Substitutions in a minibinder against a TnsA domain

The target is a Pseudomonas protein containing the N-terminal domain of the Tn7 transposase subunit TnsA. The binding site spans strands, helices and loops, with both nonpolar and charged side chains.

Target sequence: MTVRKVVTRRSNHYRGYFPSLKNKKPVPWESQLEGALFRLLELSPAVIGYVPQPSEERVPSLQGYFKYYPDVQVFLADGREWWFEVKPHDRLKIASVRQRLDAAERYFNATARNFSVITEKLIEAEPLAAGADSGLRRPVVNHFFSL

Starting binder: SLRDELEDIIASTKTASELQEKFREFVENNKDEFEDDEDSSEFRNLLSLYIFFFIMLEEAEQQ

Predicted complex (target, then binder):
Amino acid sequence: MTVRKVVTRRSNHYRGYFPSLKNKKPVPWESQLEGALFRLLELSPAVIGYVPQPSEERVPSLQGYFKYYPDVQVFLADGREWWFEVKPHDRLKIASVRQRLDAAERYFNATARNFSVITEKLIEAEPLAAGADSGLRRPVVNHFFSL
Amino acid sequence: SLRDELEDIIASTKTASELQEKFREFVENNKDEFEDDEDSSEFRNLLSLYIFFFIMLEEAEQQ
């Protein structure tokens, strides 16, 4: 849990936490999609850690700035870092959502940070990794999590 | 959209080599959009997404 998340967001919106070995502490999640992503990150050999809602960003807009909270920061074994927004695919079809995320993409690029929006199309293929956790597996995209 | 297309590519690939090949094709098939604005936030965002999953696949294959 991050201090910024408690200060800038209502902490009582957490749905649960994931006992992360890589982070050596519980990692809070607010949606099933976030929880699924954190499970994938925990199982990936390339990932050494991840931080939900790592920061409050001041993203430029026509009227000044808006506050933006990326959903997770990911640390890779090679020292590189990624920031992700986790969003259902259908929400990306909403113009105002797309406009805010386009601005966030430009902002992260301007600060030389890797940023991507990720949806259930990649995370939901994760039933294979989640199935491995549960002992059941569906043939979908298995190559990300062949452990 | 280009993002949707890349997600479908990533979700359907089984190896890092396959993903790399398909990403090269993806870039070539859409180069008109990329050549005008190759440093654009859209291209860099798509490239970052590709690189992340390429690394995840490559590391998983070493198990």

Nothing here is measured in a laboratory: structures and outcomes alike come from computer prediction. Each design is made from, and compared with, the best so far, called the working design. Substitutions are always in the binder, whose first and third helices face the target.

Problem 1. Binder R3 hydrogen-bonds to the target's V117 backbone near the like-charged R98, A11 grazes K121 and L122, and S41 contacts R106 and hydrogen-bonds to N109. Do R3H, A11Q and S41P weaken binding?

Solution. Yes, predicted binding falls sharply, and no reliable complex emerges. Proline may disturb helix 3, though the other substitutions could also contribute.

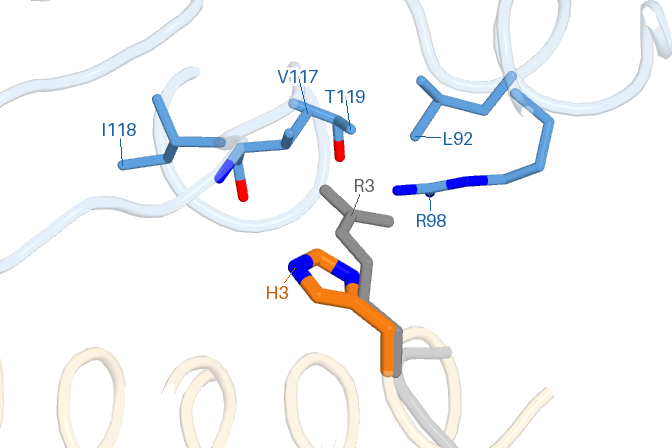
R3H overlaid on the earlier pose near target R98 and V117, with old side chains gray, new ones orange and target residues blue. Throughout, dashed lines are the polar contacts of just the one model drawn; the text counts only contacts that most of the models share.

Problem 2. Binder E7 hydrogen-bonds to target T119 and lies against K121 and L122, I55 rests on L76, and E61 has no steady partner. Should E7R, I55Y and E61D be considered a gain in binding?

Solution. No, the model predicts a large loss and cannot place the binder confidently. Arginine may be repelled by target K121.

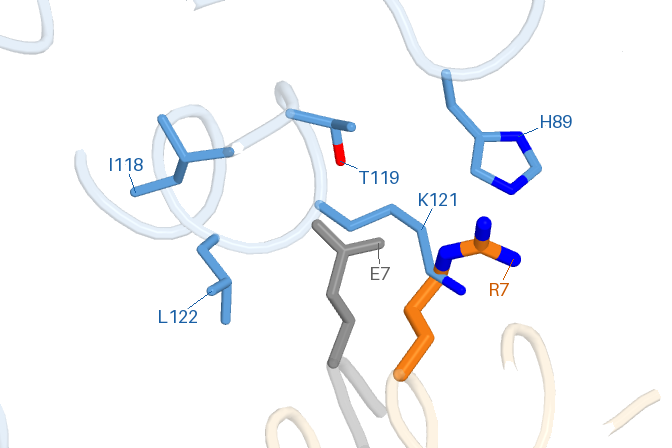
E7R overlaid on the earlier pose near target T119, K121 and L122.

Problem 3. In helix 3, binder S41 contacts target R106 and N109, N45 touches E105 and hydrogen-bonds to the F115 backbone, and I51 rests on W82. Are S41A, N45S and I51E favourable for binding?

Solution. Yes, predicted binding improves greatly, and this becomes the working design. A41 trades the N109 bonds for packing against E105, keeping R106. S45 retains the F115 bond and adds hydrogen bonds to E105 and, through its own backbone, S116. E51 stays on W82, which binder I55 now also touches. Smaller serine may let the helix settle against the target strand, but no substitution is tested alone.

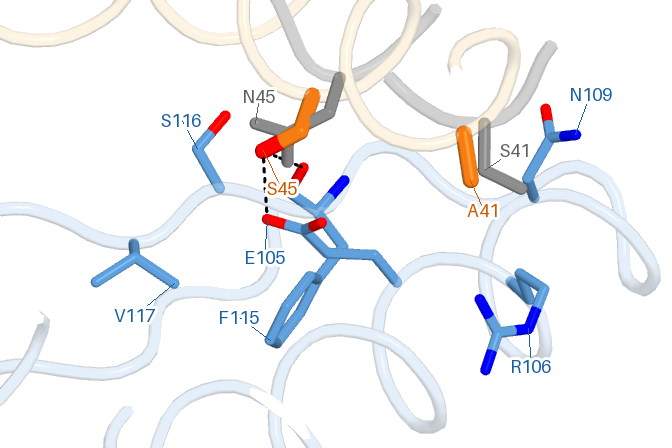
N45S and S41A beside target E105, R106, N109, F115 and S116.

Problem 4. Binder D4 hydrogen-bonds to target H89, F53 lies against I118 and L122, and Q63 touches P45. Do D4Y, F53S and Q63H weaken binding?

Solution. Yes, the predicted drop is large, with no dependable placement. Serine probably leaves the nonpolar patch beneath position 53 uncovered.

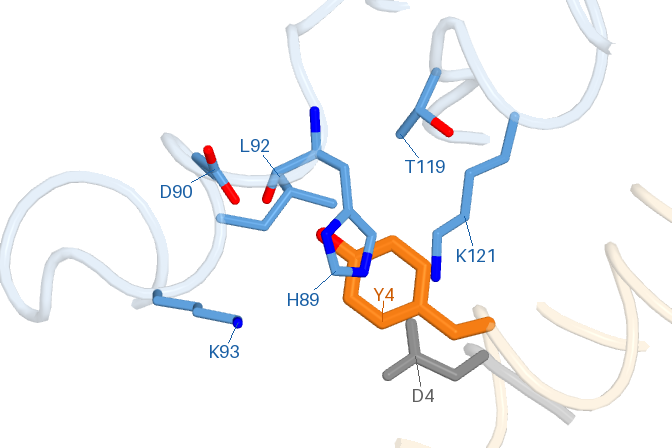
D4Y overlaid on the earlier pose near target H89 and K121.

Problem 5. Binder T13, in a loop, has no lasting contact. L49 touches target S116 and L122, with a backbone hydrogen bond to S116, and F53 covers I118 and L122. Do T13H, L49F and F53H make a gain-of-binding variant?

Solution. No, it is expected to bind far less well, and its position is uncertain. A ring may crowd position 49, while histidine brings polarity to a greasy surface.

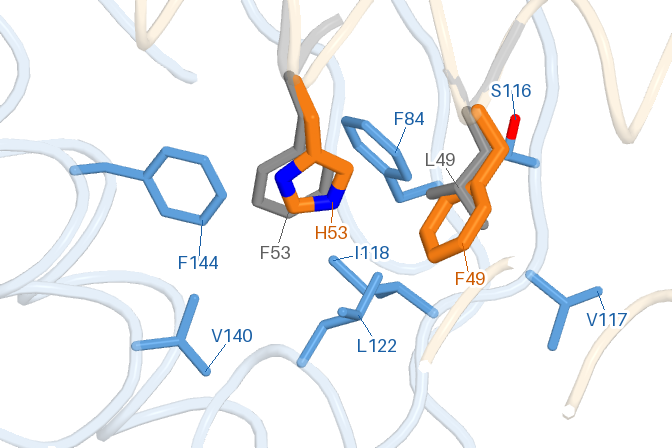
L49F and F53H overlaid on the earlier pose near target S116, I118 and L122.

Problem 6. Binder D4 bonds to target H89, R44 leans on N109, and F53 covers I118 and L122. Are D4Q, R44H and F53V favourable changes?

Solution. No, they are computed to be unfavourable. Q4 and H44 keep their partners, while V53 touches L122 and L128 but misses I118. Valine may be too small to replace the ring.

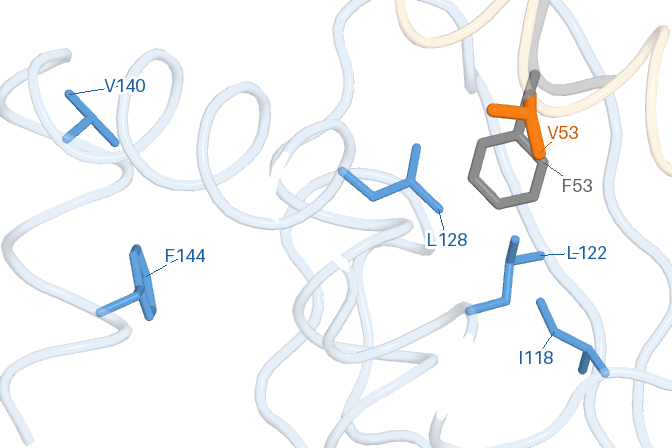
F53V beside target I118, L122 and L128.

Problem 7. Binder L49 sits against target S116 and L122, F52 nestles among V74, L76, W82 and F84, and A60 skims P45. Do L49Y, F52M and A60V weaken binding?

Solution. Yes, heavily in the model, which finds no convincing complex. Tyrosine may be too bulky at 49, and flexible methionine may fill the hydrophobic pocket less well than phenylalanine.

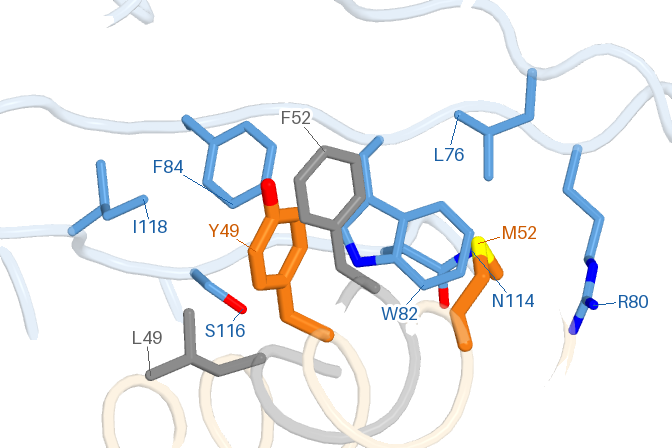
L49Y and F52M overlaid on the earlier pose near target L76, W82, F84 and S116.

Problem 8. Binder I10 and L49 both touch target L122, L49 also meets S116, and L57 has no steady partner. Should I10V, L49Y and L57V count as a gain?

Solution. No, a large loss is predicted, without a trustworthy arrangement. The recurrence of L49Y suggests crowding, although both valines also remove nonpolar bulk.

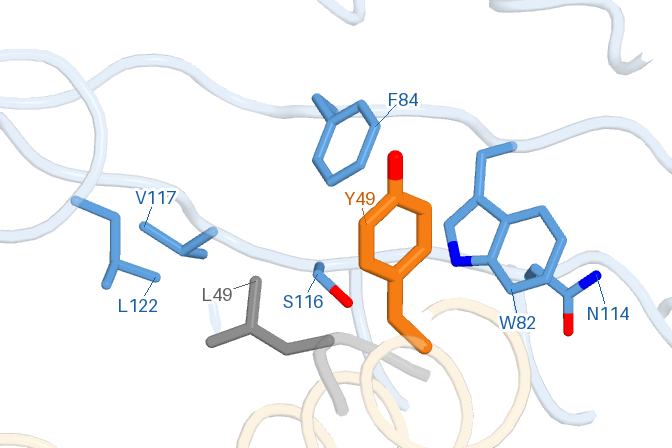
L49Y overlaid on the earlier pose near target F84, S116 and L122.

Problem 9. Binder E7 bonds to target T119 beside K121, and like I10 it touches L122, while L49 contacts S116 and L122. Would E7K, I10T and L49F be favourable?

Solution. No, they are modelled as strongly unfavourable, and the binder cannot be reliably positioned. Positive charge near target K121, polarity against L122 and a ring at 49 are all plausible causes.

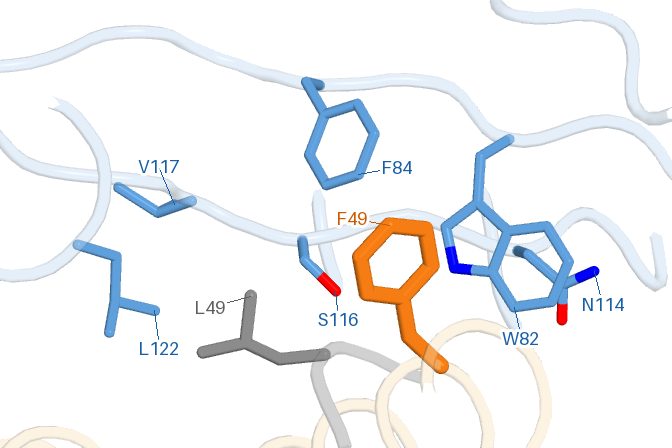
L49F overlaid on the earlier pose near target F84, S116 and L122.

Problem 10. Binder E7 bonds to target T119 and touches K121 and L122, R44 rests on N109, and E61 lacks a regular contact. Do E7D, R44E and E61D weaken binding?

Solution. Yes, predicted binding declines. D7 keeps only L122, E44 hardly reaches N109, and D61 remains unengaged. Binder S48 gains a hydrogen bond to W82, but the binder's R3, D4 and A41 lose contacts with V117, H89 and E105, respectively. Aspartate preserves the charge but seems too short for T119.

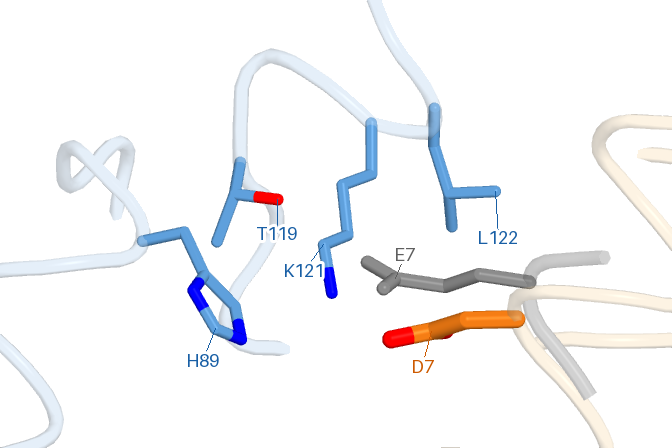
E7D beside target T119, K121 and L122.

Problem 11. Late in helix 3, binder E59 touches target A46, while L57 and E61 make no steady contact. Do L57A, E59P and E61Y yield a gain in binding?

Solution. No, the computed loss is large and the binding mode unresolved. Proline lacks the backbone hydrogen a helix needs, so it may distort this end.

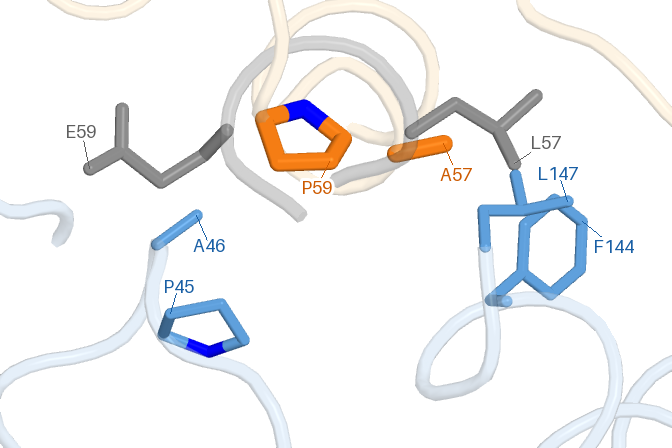
E59P and L57A overlaid on the earlier pose near target P45 and A46.

Problem 12. Binder S45 hydrogen-bonds to target E105, F115 and S116, F52 occupies the pocket lined by V74, L76, W82 and F84, and E59 touches A46. Are S45H, F52Y and E59K favourable?

Solution. No, predicted binding is far poorer, with no credible complex. Histidine may not fit where serine does, and tyrosine could bury a hydroxyl among nonpolar groups.

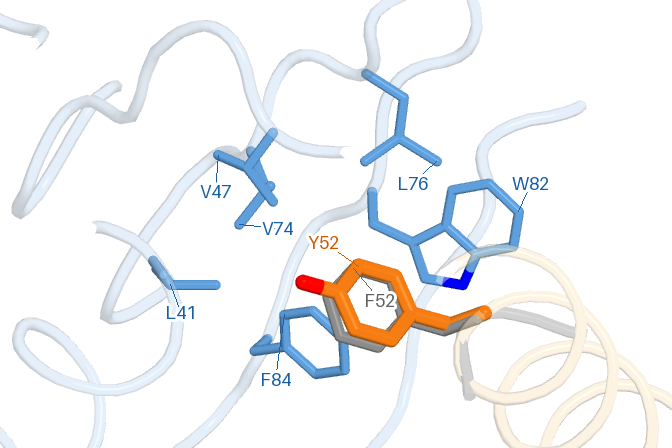
F52Y overlaid on the earlier pose near target V74, L76, W82 and F84.

Problem 13. Binder E42 brushes target E105, R44 leans on N109, and A60 skims P45. Do E42D, R44W and A60D weaken binding?

Solution. Yes, the model shows a steep decline and no assured placement. These modest contacts do not explain it, though aspartates may destabilize the helix.

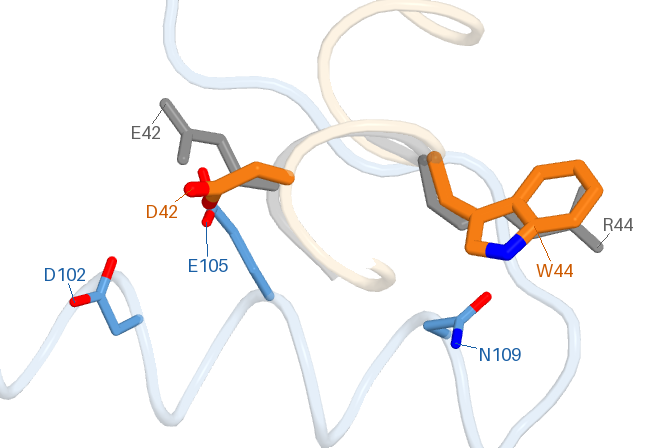
R44W and E42D overlaid on the earlier pose near target D102, E105 and N109.

Problem 14. Binder A11 grazes target K121, L122 and A125, F53 covers I118 and L122, and A60 skims P45. Should A11K, F53Y and A60Y be considered a gain?

Solution. No, they are predicted to lose binding. K11 lies against K121, Y53 keeps both partners, and Y60 still only skims P45. The cost may come from adjacent positive charges or a hydroxyl on a nonpolar patch.

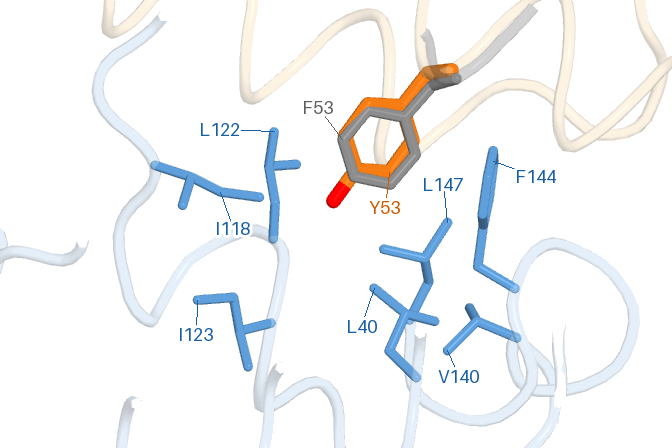
F53Y beside target I118 and L122.

Problem 15. Binder A11 lightly touches target K121, L122 and A125, while S12 and E61 have no steady partners. Are A11I, S12F and E61Y favourable?

Solution. No, they are expected to be very unfavourable. The binder shifts: I11 meets K121, F12 stays unengaged, and Y61 brushes P127, A130 and G131. Binder R3 gains L92, L49 gains I118, and E51 forms a salt bridge with R80, but F53 leaves I118 and L122. The new contacts apparently cannot repay that loss.

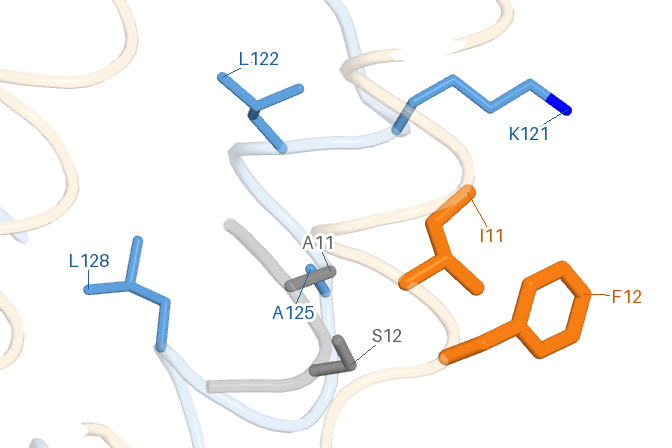
A11I and S12F near target K121, L122 and A125.

Problem 16. Binder E42 brushes target E105, I55 rests on L76, R80 and W82, and M56 grazes S44 and A46. Do E42S, I55Y and M56L weaken binding?

Solution. No, they strengthen predicted binding, and this becomes the working design. S42 still only brushes E105. Y55 lies against A46, L76 and D78 and hydrogen-bonds to the D78 backbone, while L56 settles on A46. Binder S48 also gains packing on W82, and L57 on L128. Tyrosine plausibly suits this edge, where nonpolar surface meets exposed backbone. Yet I55Y also appears in the much poorer design 2, so its benefit alone is unproven.

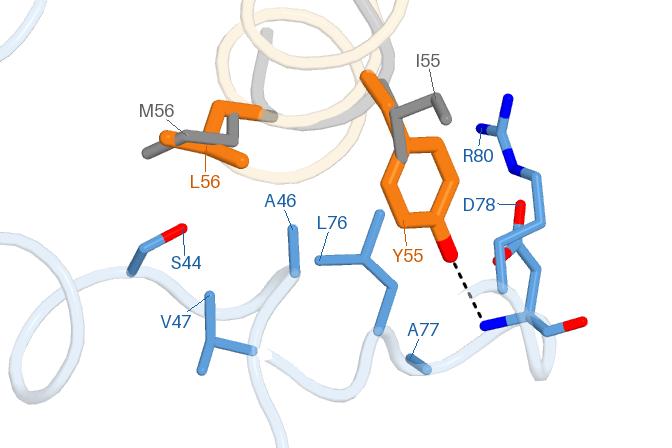
I55Y and M56L beside target A46, L76 and D78.

Design 16 is the best overall, with a confidently modelled interface and far better predicted binding than the start. It carries S41A, E42S, N45S, I51E, I55Y and M56L.

Final binder: SLRDELEDIIASTKTASELQEKFREFVENNKDEFEDDEDSASFRSLLSLYEFFFYLLEEAEQQ

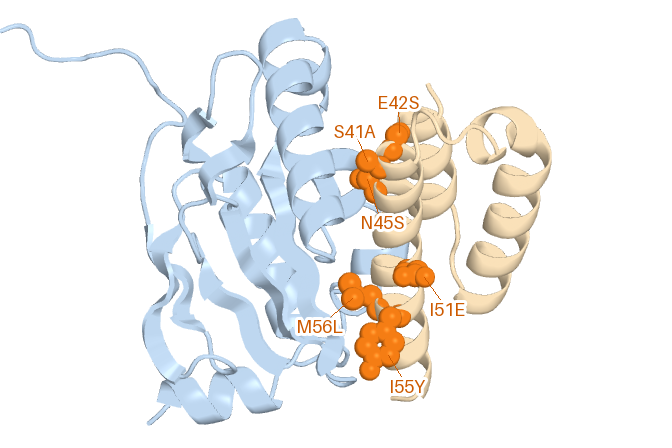
The final complex, with the target pale blue, the binder pale orange and side chains changed from the start as orange spheres.

Because substitutions come in groups, preferences at single positions are inferences. The predictions favor a nonpolar core on helix 3: phenylalanine at 52 in the target's V74, L76, W82 and F84 pocket, phenylalanine at 53 over I118 and L122, and leucine at 49 against S116 and L122.

Around that core, they favor small residues at binder positions 41 and 45, with serine at 45 bonding to target E105 and F115, and tyrosine at 55 with leucine at 56 toward the target's loops. On helix 1, they favor keeping R3, D4 and E7 for hydrogen bonds to target V117, H89 and T119, and I10 against L122.

The predictions disfavor designs with rings at 49, smaller or more polar replacements at 52 and 53, a positive or shortened side chain at 7, larger residues at 11, or proline in helix 3.